# Changing a minibinder at its interface with a VRR-NUC domain protein

The target is a bacterial VRR-NUC domain-containing protein.

Target sequence: MKGREEQQIQKQILGYLSLKHIFAWRQNSGVFIYQDGKKKRLIRCGTPGVSDIIGFYKNKAFFIEVKTKTGRLTKRQRTFLEAVNKNGQLGVVLRDLKECVELFERWGRGESLESLRRKFR

Starting binder sequence: MLDLLEVFEELEKRFGDDFTKEELEKLLRENGYGEKIPYFEDKSLEEIREMIRQLVKVNRDAEQ

Folding the sequences together gives this model.
Amino acid sequence: MKGREEQQIQKQILGYLSLKHIFAWRQNSGVFIYQDGKKKRLIRCGTPGVSDIIGFYKNKAFFIEVKTKTGRLTKRQRTFLEAVNKNGQLGVVLRDLKECVELFERWGRGESLESLRRKFR
Amino acid sequence: MLDLLEVFEELEKRFGDDFTKEELEKLLRENGYGEKIPYFEDKSLEEIREMIRQLVKVNRDAEQ
Repeated sequence: MKGREEQQIQKQILGYLSLKHIFAWRQNSGVFIYQDGKKKRLIRCGTPGVSDIIGFYKNKAFFIEVKTKTGRLTKRQRTFLEAVNKNGQLGVVLRDLKECVELFERWGRGESLESLRRKFR
Repeated sequence: MLDLLEVFEELEKRFGDDFTKEELEKLLRENGYGEKIPYFEDKSLEEIREMIRQLVKVNRDAEQ
């Protein structure tokens, strides 16, 4: 699962988006084991690689993968964000609250999605 | 209990593109997302349908 630093950044970003009245939520994903007697079942929760924070702004969906400064995307996370961007929505990586603030300021001022994608990766 | 993306997928499955605000609100409450309802109160039904279509389409395409 995500480390404590990444979880703190997620919480900060969600708090900022809530303060700005931007629709967003934390998306759960992963595999967990459900035990029914002696049997174990694997239950997949969410689409593999799905981003941490999902929301809607200016008639576009946004999907934010949160990483620390040194964190790298997994292949599944990269593939998911590529699908987001191919669909014409906004898929980005944010590494701290300051980047989130900058993203939504730029987007609010009319910066193109392509420019935002190049900046926040 | 469904997460919010699954709620939106279920809404589309049950009601297609023709869902009402009441149907959305009921499904949100049933799955513990009643606190999200105010976000939709100032949106037209068309805006809500388009938003949900976009979210569901992205997730569906990413599963392919």

All structures and outcomes here come from computation, not from laboratory measurement.

## Around the target's Phe23, Trp25 and Phe80

Candidate 1. The binder's Phe8, in helix 1, rests against the target's Phe23 and Trp25. What follows from changing phenylalanine 8 to tyrosine?

Prediction: The modelled interaction gets much weaker than in the reference, the best design so far, which remains the starting binder until a candidate beats it. The binder shifts, and Tyr8 touches only Trp25. The added hydroxyl may be hard to accommodate among these rings.

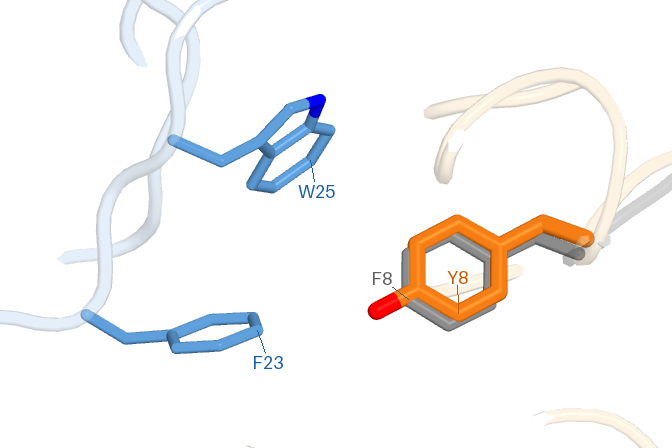
Phenylalanine 8 to tyrosine, with the old side chain gray, the new one orange and the target's Phe23 and Trp25 blue. In every panel, a dashed line is a polar contact in that particular model; only those that persist from model to model count as bonds in the text.

Candidate 2. In helix 3, the binder's Lys36 touches target Phe23 and hydrogen-bonds to the backbone of target Ala24. In helix 4, its Ala62 meets target Phe80. What if we change lysine 36 to glutamate and alanine 62 to glutamate?

Prediction: The predicted effect is strongly negative, and the binder cannot be placed reliably. Glutamate cannot donate lysine's hydrogen bond, and charge may be unwelcome beside Phe80, so either change could be responsible.

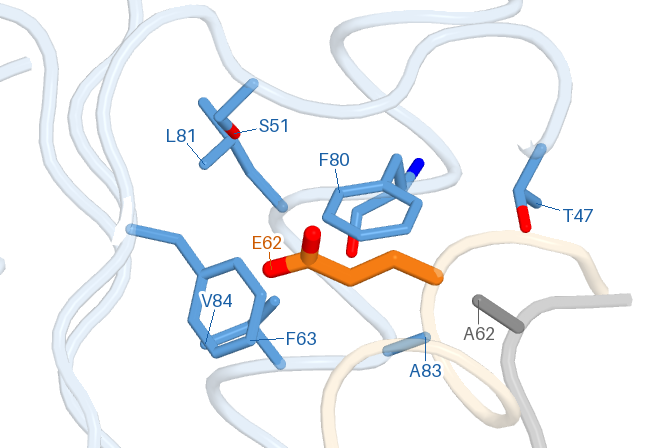
Alanine 62 to glutamate, overlaid on the reference pose near target residues including Thr47, Phe80 and Val84.

Candidate 3. The binder's Leu4, in helix 1, lies against target Trp25. How does changing leucine 4 to aspartate turn out?

Prediction: It is expected to reduce affinity sharply. No dependable binding arrangement emerges, probably because a short, charged side chain covers an aromatic ring poorly.

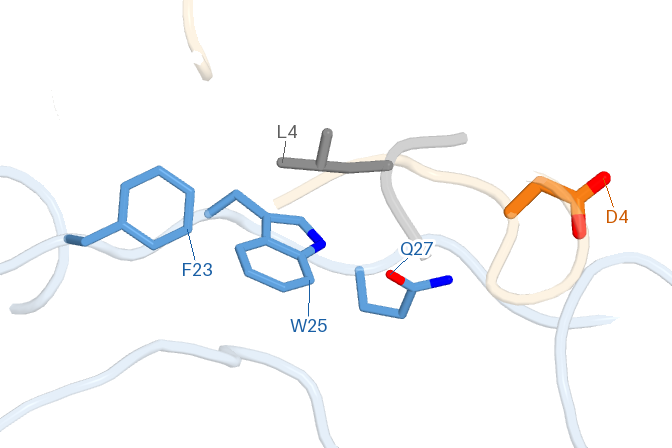
Leucine 4 to aspartate, overlaid on the reference pose beside target Phe23, Trp25 and Gln27.

Candidate 4. The binder's Ile48, in helix 4, makes no lasting contact with the target. What does changing isoleucine 48 to valine do?

Prediction: The modelled interaction is about the same, and the reference stays. Valine makes no lasting contact either, so the missing methyl group apparently matters little.

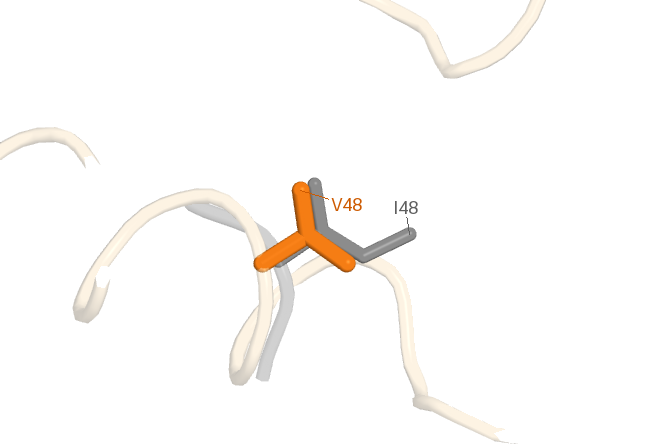
Isoleucine 48 to valine, with no target residue near enough to show.

Candidate 5. The binder's Phe8 contacts target Phe23 and Trp25, while its Glu63, in helix 4, touches and hydrogen-bonds to target Thr47. What about phenylalanine 8 to histidine with glutamate 63 to leucine?

Prediction: This pair comes out far behind in the prediction. His8 only grazes target Trp25 and Phe56, and Leu63 touches Thr47 without a hydrogen bond. Both losses may contribute.

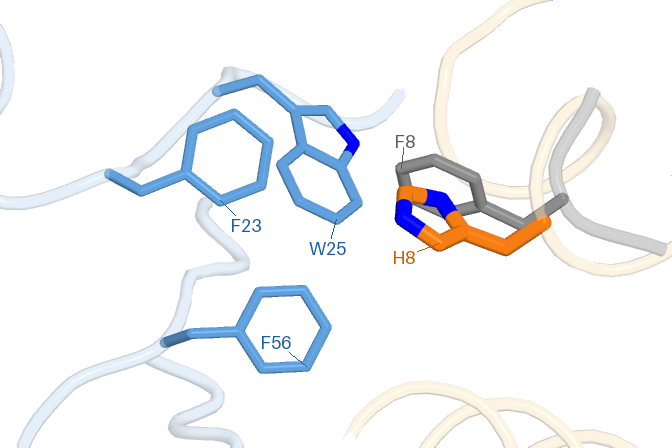
Phenylalanine 8 to histidine, with target Phe23, Trp25 and Phe56.

## Around the target's Gln27 and its aromatic side chains

Candidate 6. The binder's Leu5, in helix 1, leans on target Gln27, and its Ala62 on target Phe80. What happens on changing leucine 5 to proline and alanine 62 to methionine?

Prediction: The modelled interaction gets far weaker, leaving the binder's placement uncertain. Proline may disturb helix 1, methionine may crowd Phe80, or both.

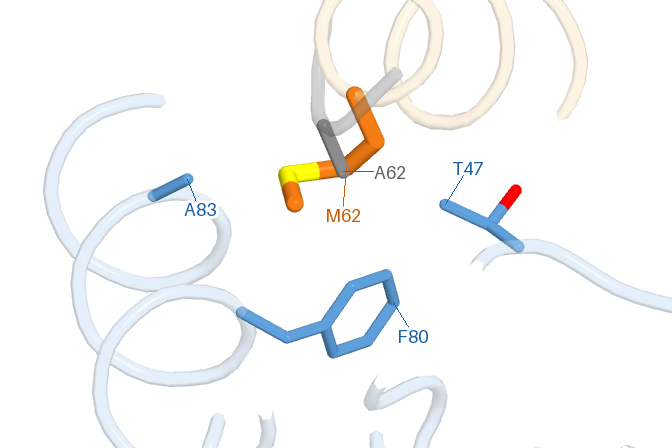
Alanine 62 to methionine, with target Thr47, Phe80 and Ala83.

Candidate 7. The binder's Tyr39, in helix 3, meets target Phe23, and its Ala62 meets target Phe80. How does tyrosine 39 to tryptophan fare alongside alanine 62 to glutamate?

Prediction: A large loss of affinity is expected, with no trustworthy pose. Glu62 also appears in candidate 2, which casts suspicion on it, but the bulkier tryptophan could contribute.

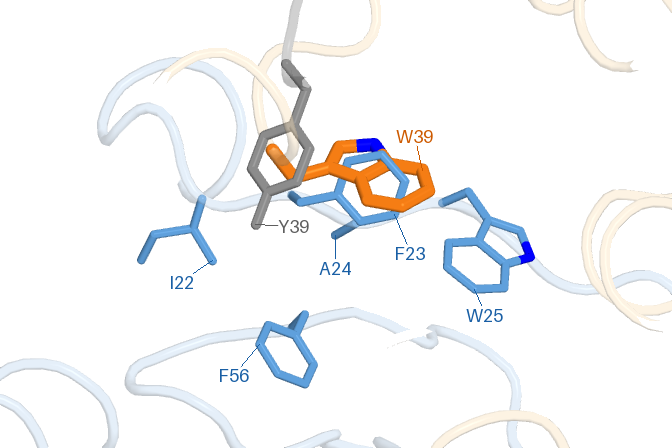
Tyrosine 39 to tryptophan, overlaid on the reference pose near target residues including Phe23, Trp25 and Phe56.

Candidate 8. The binder's Lys36 touches target Phe23 and bonds to the target backbone at Ala24. What if the only change is lysine 36 to tyrosine?

Prediction: The predicted effect is roughly neutral, so the change is not kept. Tyr36 retains the Phe23 contact without the hydrogen bond, and ring packing may make up the difference.

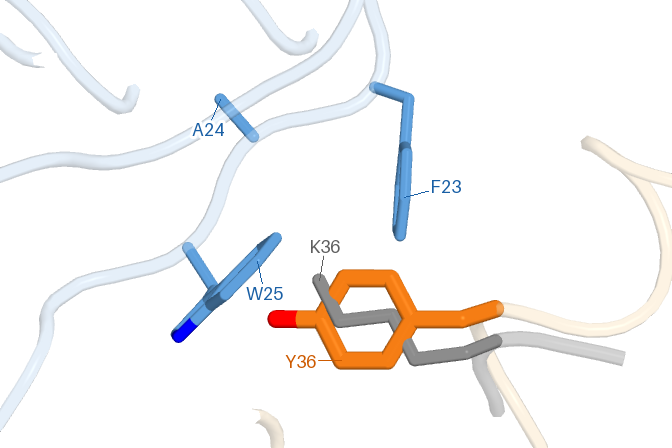
Lysine 36 to tyrosine, with target Phe23, Ala24 and Trp25.

Candidate 9. The binder's Leu5 sits against target Gln27. What comes of changing leucine 5 to tryptophan?

Prediction: The candidate falls far behind in the prediction. Trp5 keeps Gln27 and also reaches target Ile54 and Phe63, so the contacts do not explain the loss. Perhaps the large ring fits only with strain.

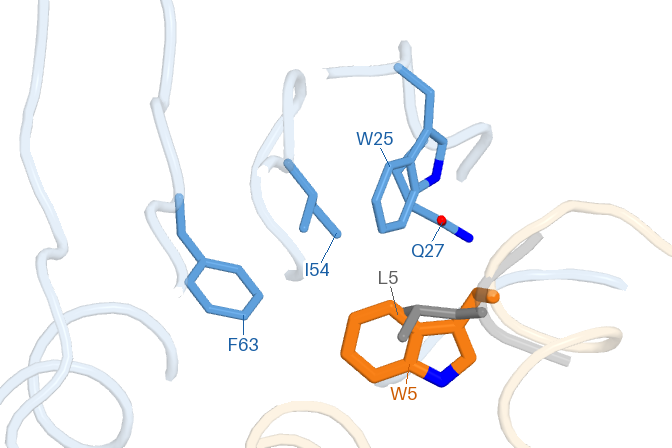
Leucine 5 to tryptophan, with target Trp25, Gln27, Ile54 and Phe63.

## The binder's amino terminus and the target's Asn87

Candidate 10. The binder's Asp3, in a loop, hydrogen-bonds to target Gln27, and its Asp61, in helix 4, to target Asn87. What results from aspartate 3 to threonine plus aspartate 61 to glycine?

Prediction: The predicted effect is negative. Thr3 keeps the Gln27 bond and touches target Asn28, and the binder's Leu5 backbone gains a bond to Gln27. However, binder positions 57 and 61 both lose their bonds to Asn87, which plausibly outweighs those gains.

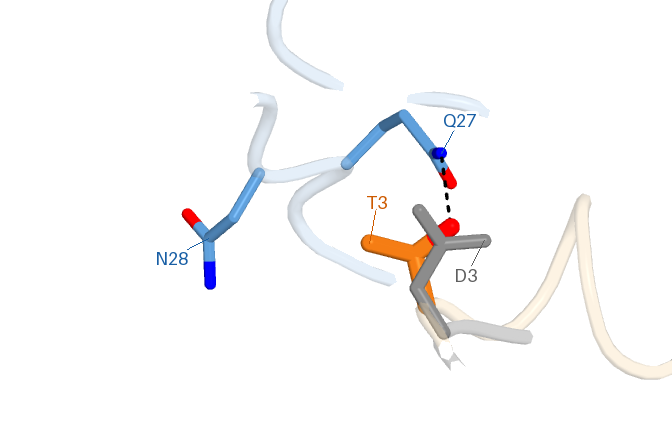
Aspartate 3 to threonine, with target Gln27 and Asn28.

Candidate 11. The binder's Leu4 touches target Trp25, and its Lys57, in helix 4, hydrogen-bonds to target Asn87. What if we change leucine 4 to phenylalanine and lysine 57 to serine?

Prediction: Together they are expected to reduce affinity. Ser57 keeps the bond, and Phe4 touches target Phe23 and Trp25. Yet binder Phe8 loses Trp25 and binder Leu55 loses target Phe63, suggesting that the existing packing is displaced.

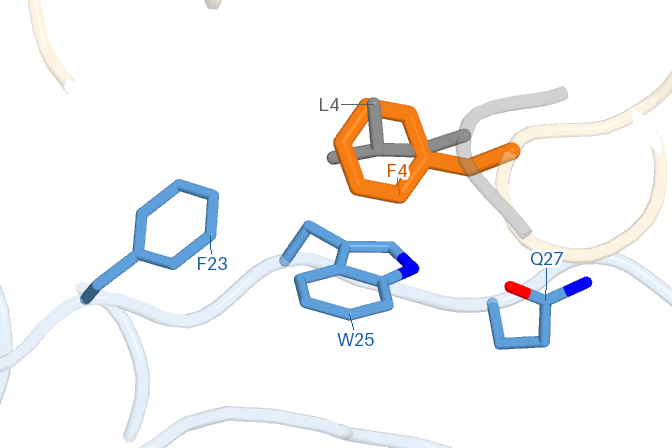
Leucine 4 to phenylalanine, with target Phe23, Trp25 and Gln27.

## Along the binder's helices 3 and 4

Candidate 12. The binder's Phe8 and Tyr39 both touch target Phe23, with Phe8 also on target Trp25. How do phenylalanine 8 to leucine and tyrosine 39 to leucine fare together?

Prediction: The modelled interaction gets weaker. Leu39 still meets Phe23, but Leu8 merely brushes Trp25, and binder Lys36 loses target Phe23 and Ala24. Binder Asp3 gains packing against target Gln27, and binder Gln54 bonds to the target's Ala61 backbone, apparently too little to compensate.

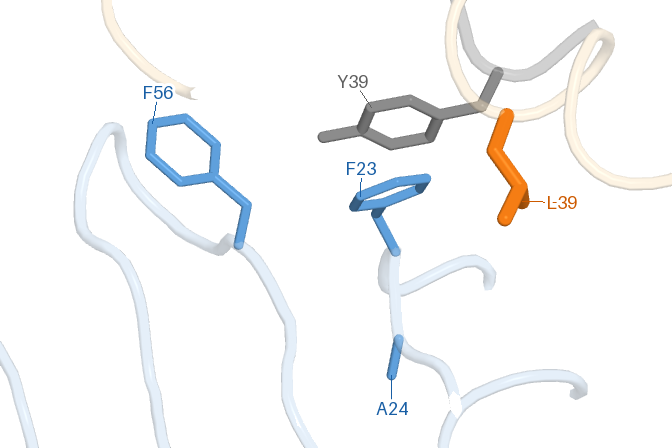
Tyrosine 39 to leucine, with target Phe23, Ala24 and Phe56.

Candidate 13. The binder's Tyr39 and Ala62 contact target Phe23 and Phe80, respectively. What about tyrosine 39 to isoleucine with alanine 62 to leucine?

Prediction: The predicted effect is strongly negative. Ile39 retains Phe23, and Leu62 reaches target Thr47, Phe80 and Ala83. Meanwhile, binder Lys36 loses target Phe23 and Ala24, and binder Glu63 loses its bond to Thr47. Either new side chain may unsettle its neighbors.

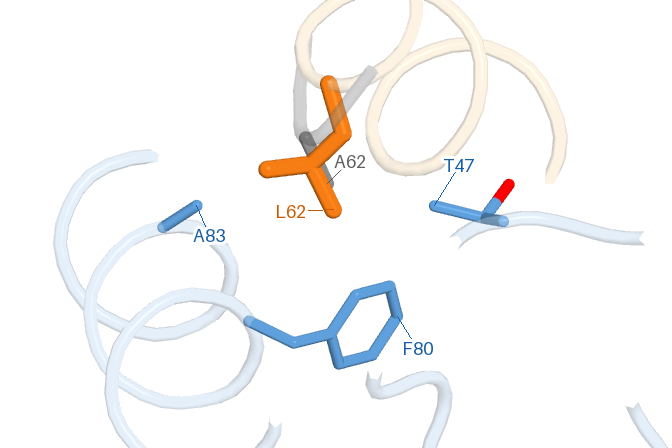
Alanine 62 to leucine, with target Thr47, Phe80 and Ala83.

Candidate 14. The binder's Lys36 lies on target Phe23 and bonds to the target's Ala24 backbone. What does changing lysine 36 to arginine do?

Prediction: It comes out ahead in the prediction and becomes the reference. Arg36 makes the same contacts, so these alone do not explain the gain. Its flat guanidinium group may stack or donate the hydrogen bond more favorably.

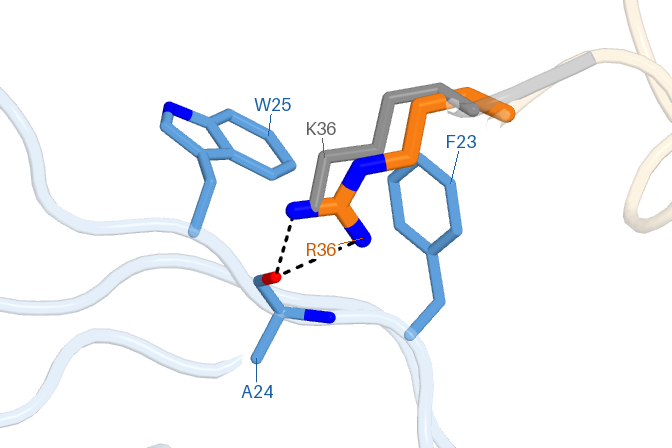
Lysine 36 to arginine, with target Phe23, Ala24 and Trp25.

Candidate 15. With Arg36 in place, the binder's Leu5 touches target Gln27 and its Lys57 bonds to target Asn87. What follows from leucine 5 to proline and lysine 57 to alanine?

Prediction: The modelled interaction gets much weaker, and no reliable pose emerges. As in candidate 6, proline may distort helix 1, although alanine also lacks a side chain able to bond to Asn87.

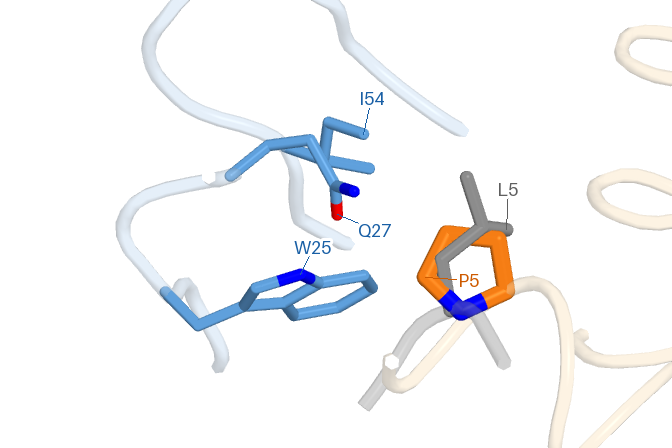
Leucine 5 to proline, with target Trp25, Gln27 and Ile54.

Candidate 16. In the reference, Gly34 in helix 3 has no lasting target contact, and Gln54 in helix 4 hydrogen-bonds to target Gln89. What if we change glycine 34 to alanine and glutamine 54 to glycine?

Prediction: The pair is expected to enhance affinity, and both changes are kept. Ala34 has no lasting contact either, and Gly54 only skims Gln89. Relative to the reference, binder Phe8 gains target Phe23 and Phe56, and binder Glu47 gains target Asn59. Alanine may steady helix 3, or glycine may let helix 4 settle closer, but neither is tested alone.

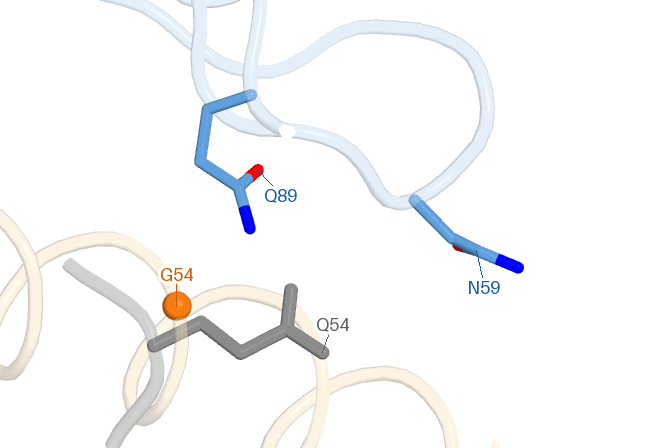
Glutamine 54 to glycine, with target Asn59 and Gln89.

## The whole interface

Candidate 16, carrying Ala34, Arg36 and Gly54, is the best overall. It comes out far ahead of the start in the prediction, with a confidently modelled interface.

Final binder sequence: MLDLLEVFEELEKRFGDDFTKEELEKLLRENGYAERIPYFEDKSLEEIREMIRGLVKVNRDAEQ

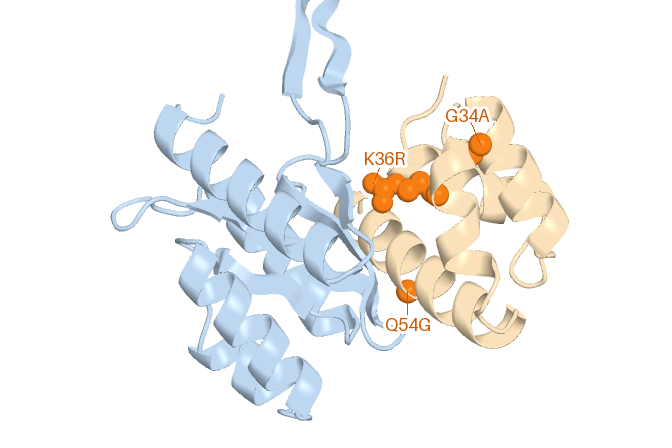
The final complex, with the target pale blue, the binder pale orange and side chains that differ from the start as orange spheres.

The predictions favor nonpolar cover for the target's Phe23, Trp25 and Phe56, supplied by binder Leu4, Phe8, Tyr39, Phe40, Met51 and Leu55. The binder's Val58 and small Ala62 extend this cover to target Phe63, Val84 and Phe80. At binder position 36, arginine fares best among the residues tried, combining packing with a hydrogen bond to the target's backbone. The favored design also keeps hydrogen bonds from binder Asp3 to target Gln27, binder Lys57 and Asp61 to target Asn87, and binder Asn59 and Glu63 to target Thr47.

In the binder, the predictions disfavor aspartate at 4, tyrosine at 8 and tryptophan at 5. Paired changes argue less firmly against proline at 5, histidine or leucine at 8, losing the ring at 39, glycine at 61, and bulk or charge at 62. Added contacts are no predicted advantage here when they come at the expense of the packing around the target's aromatic rings.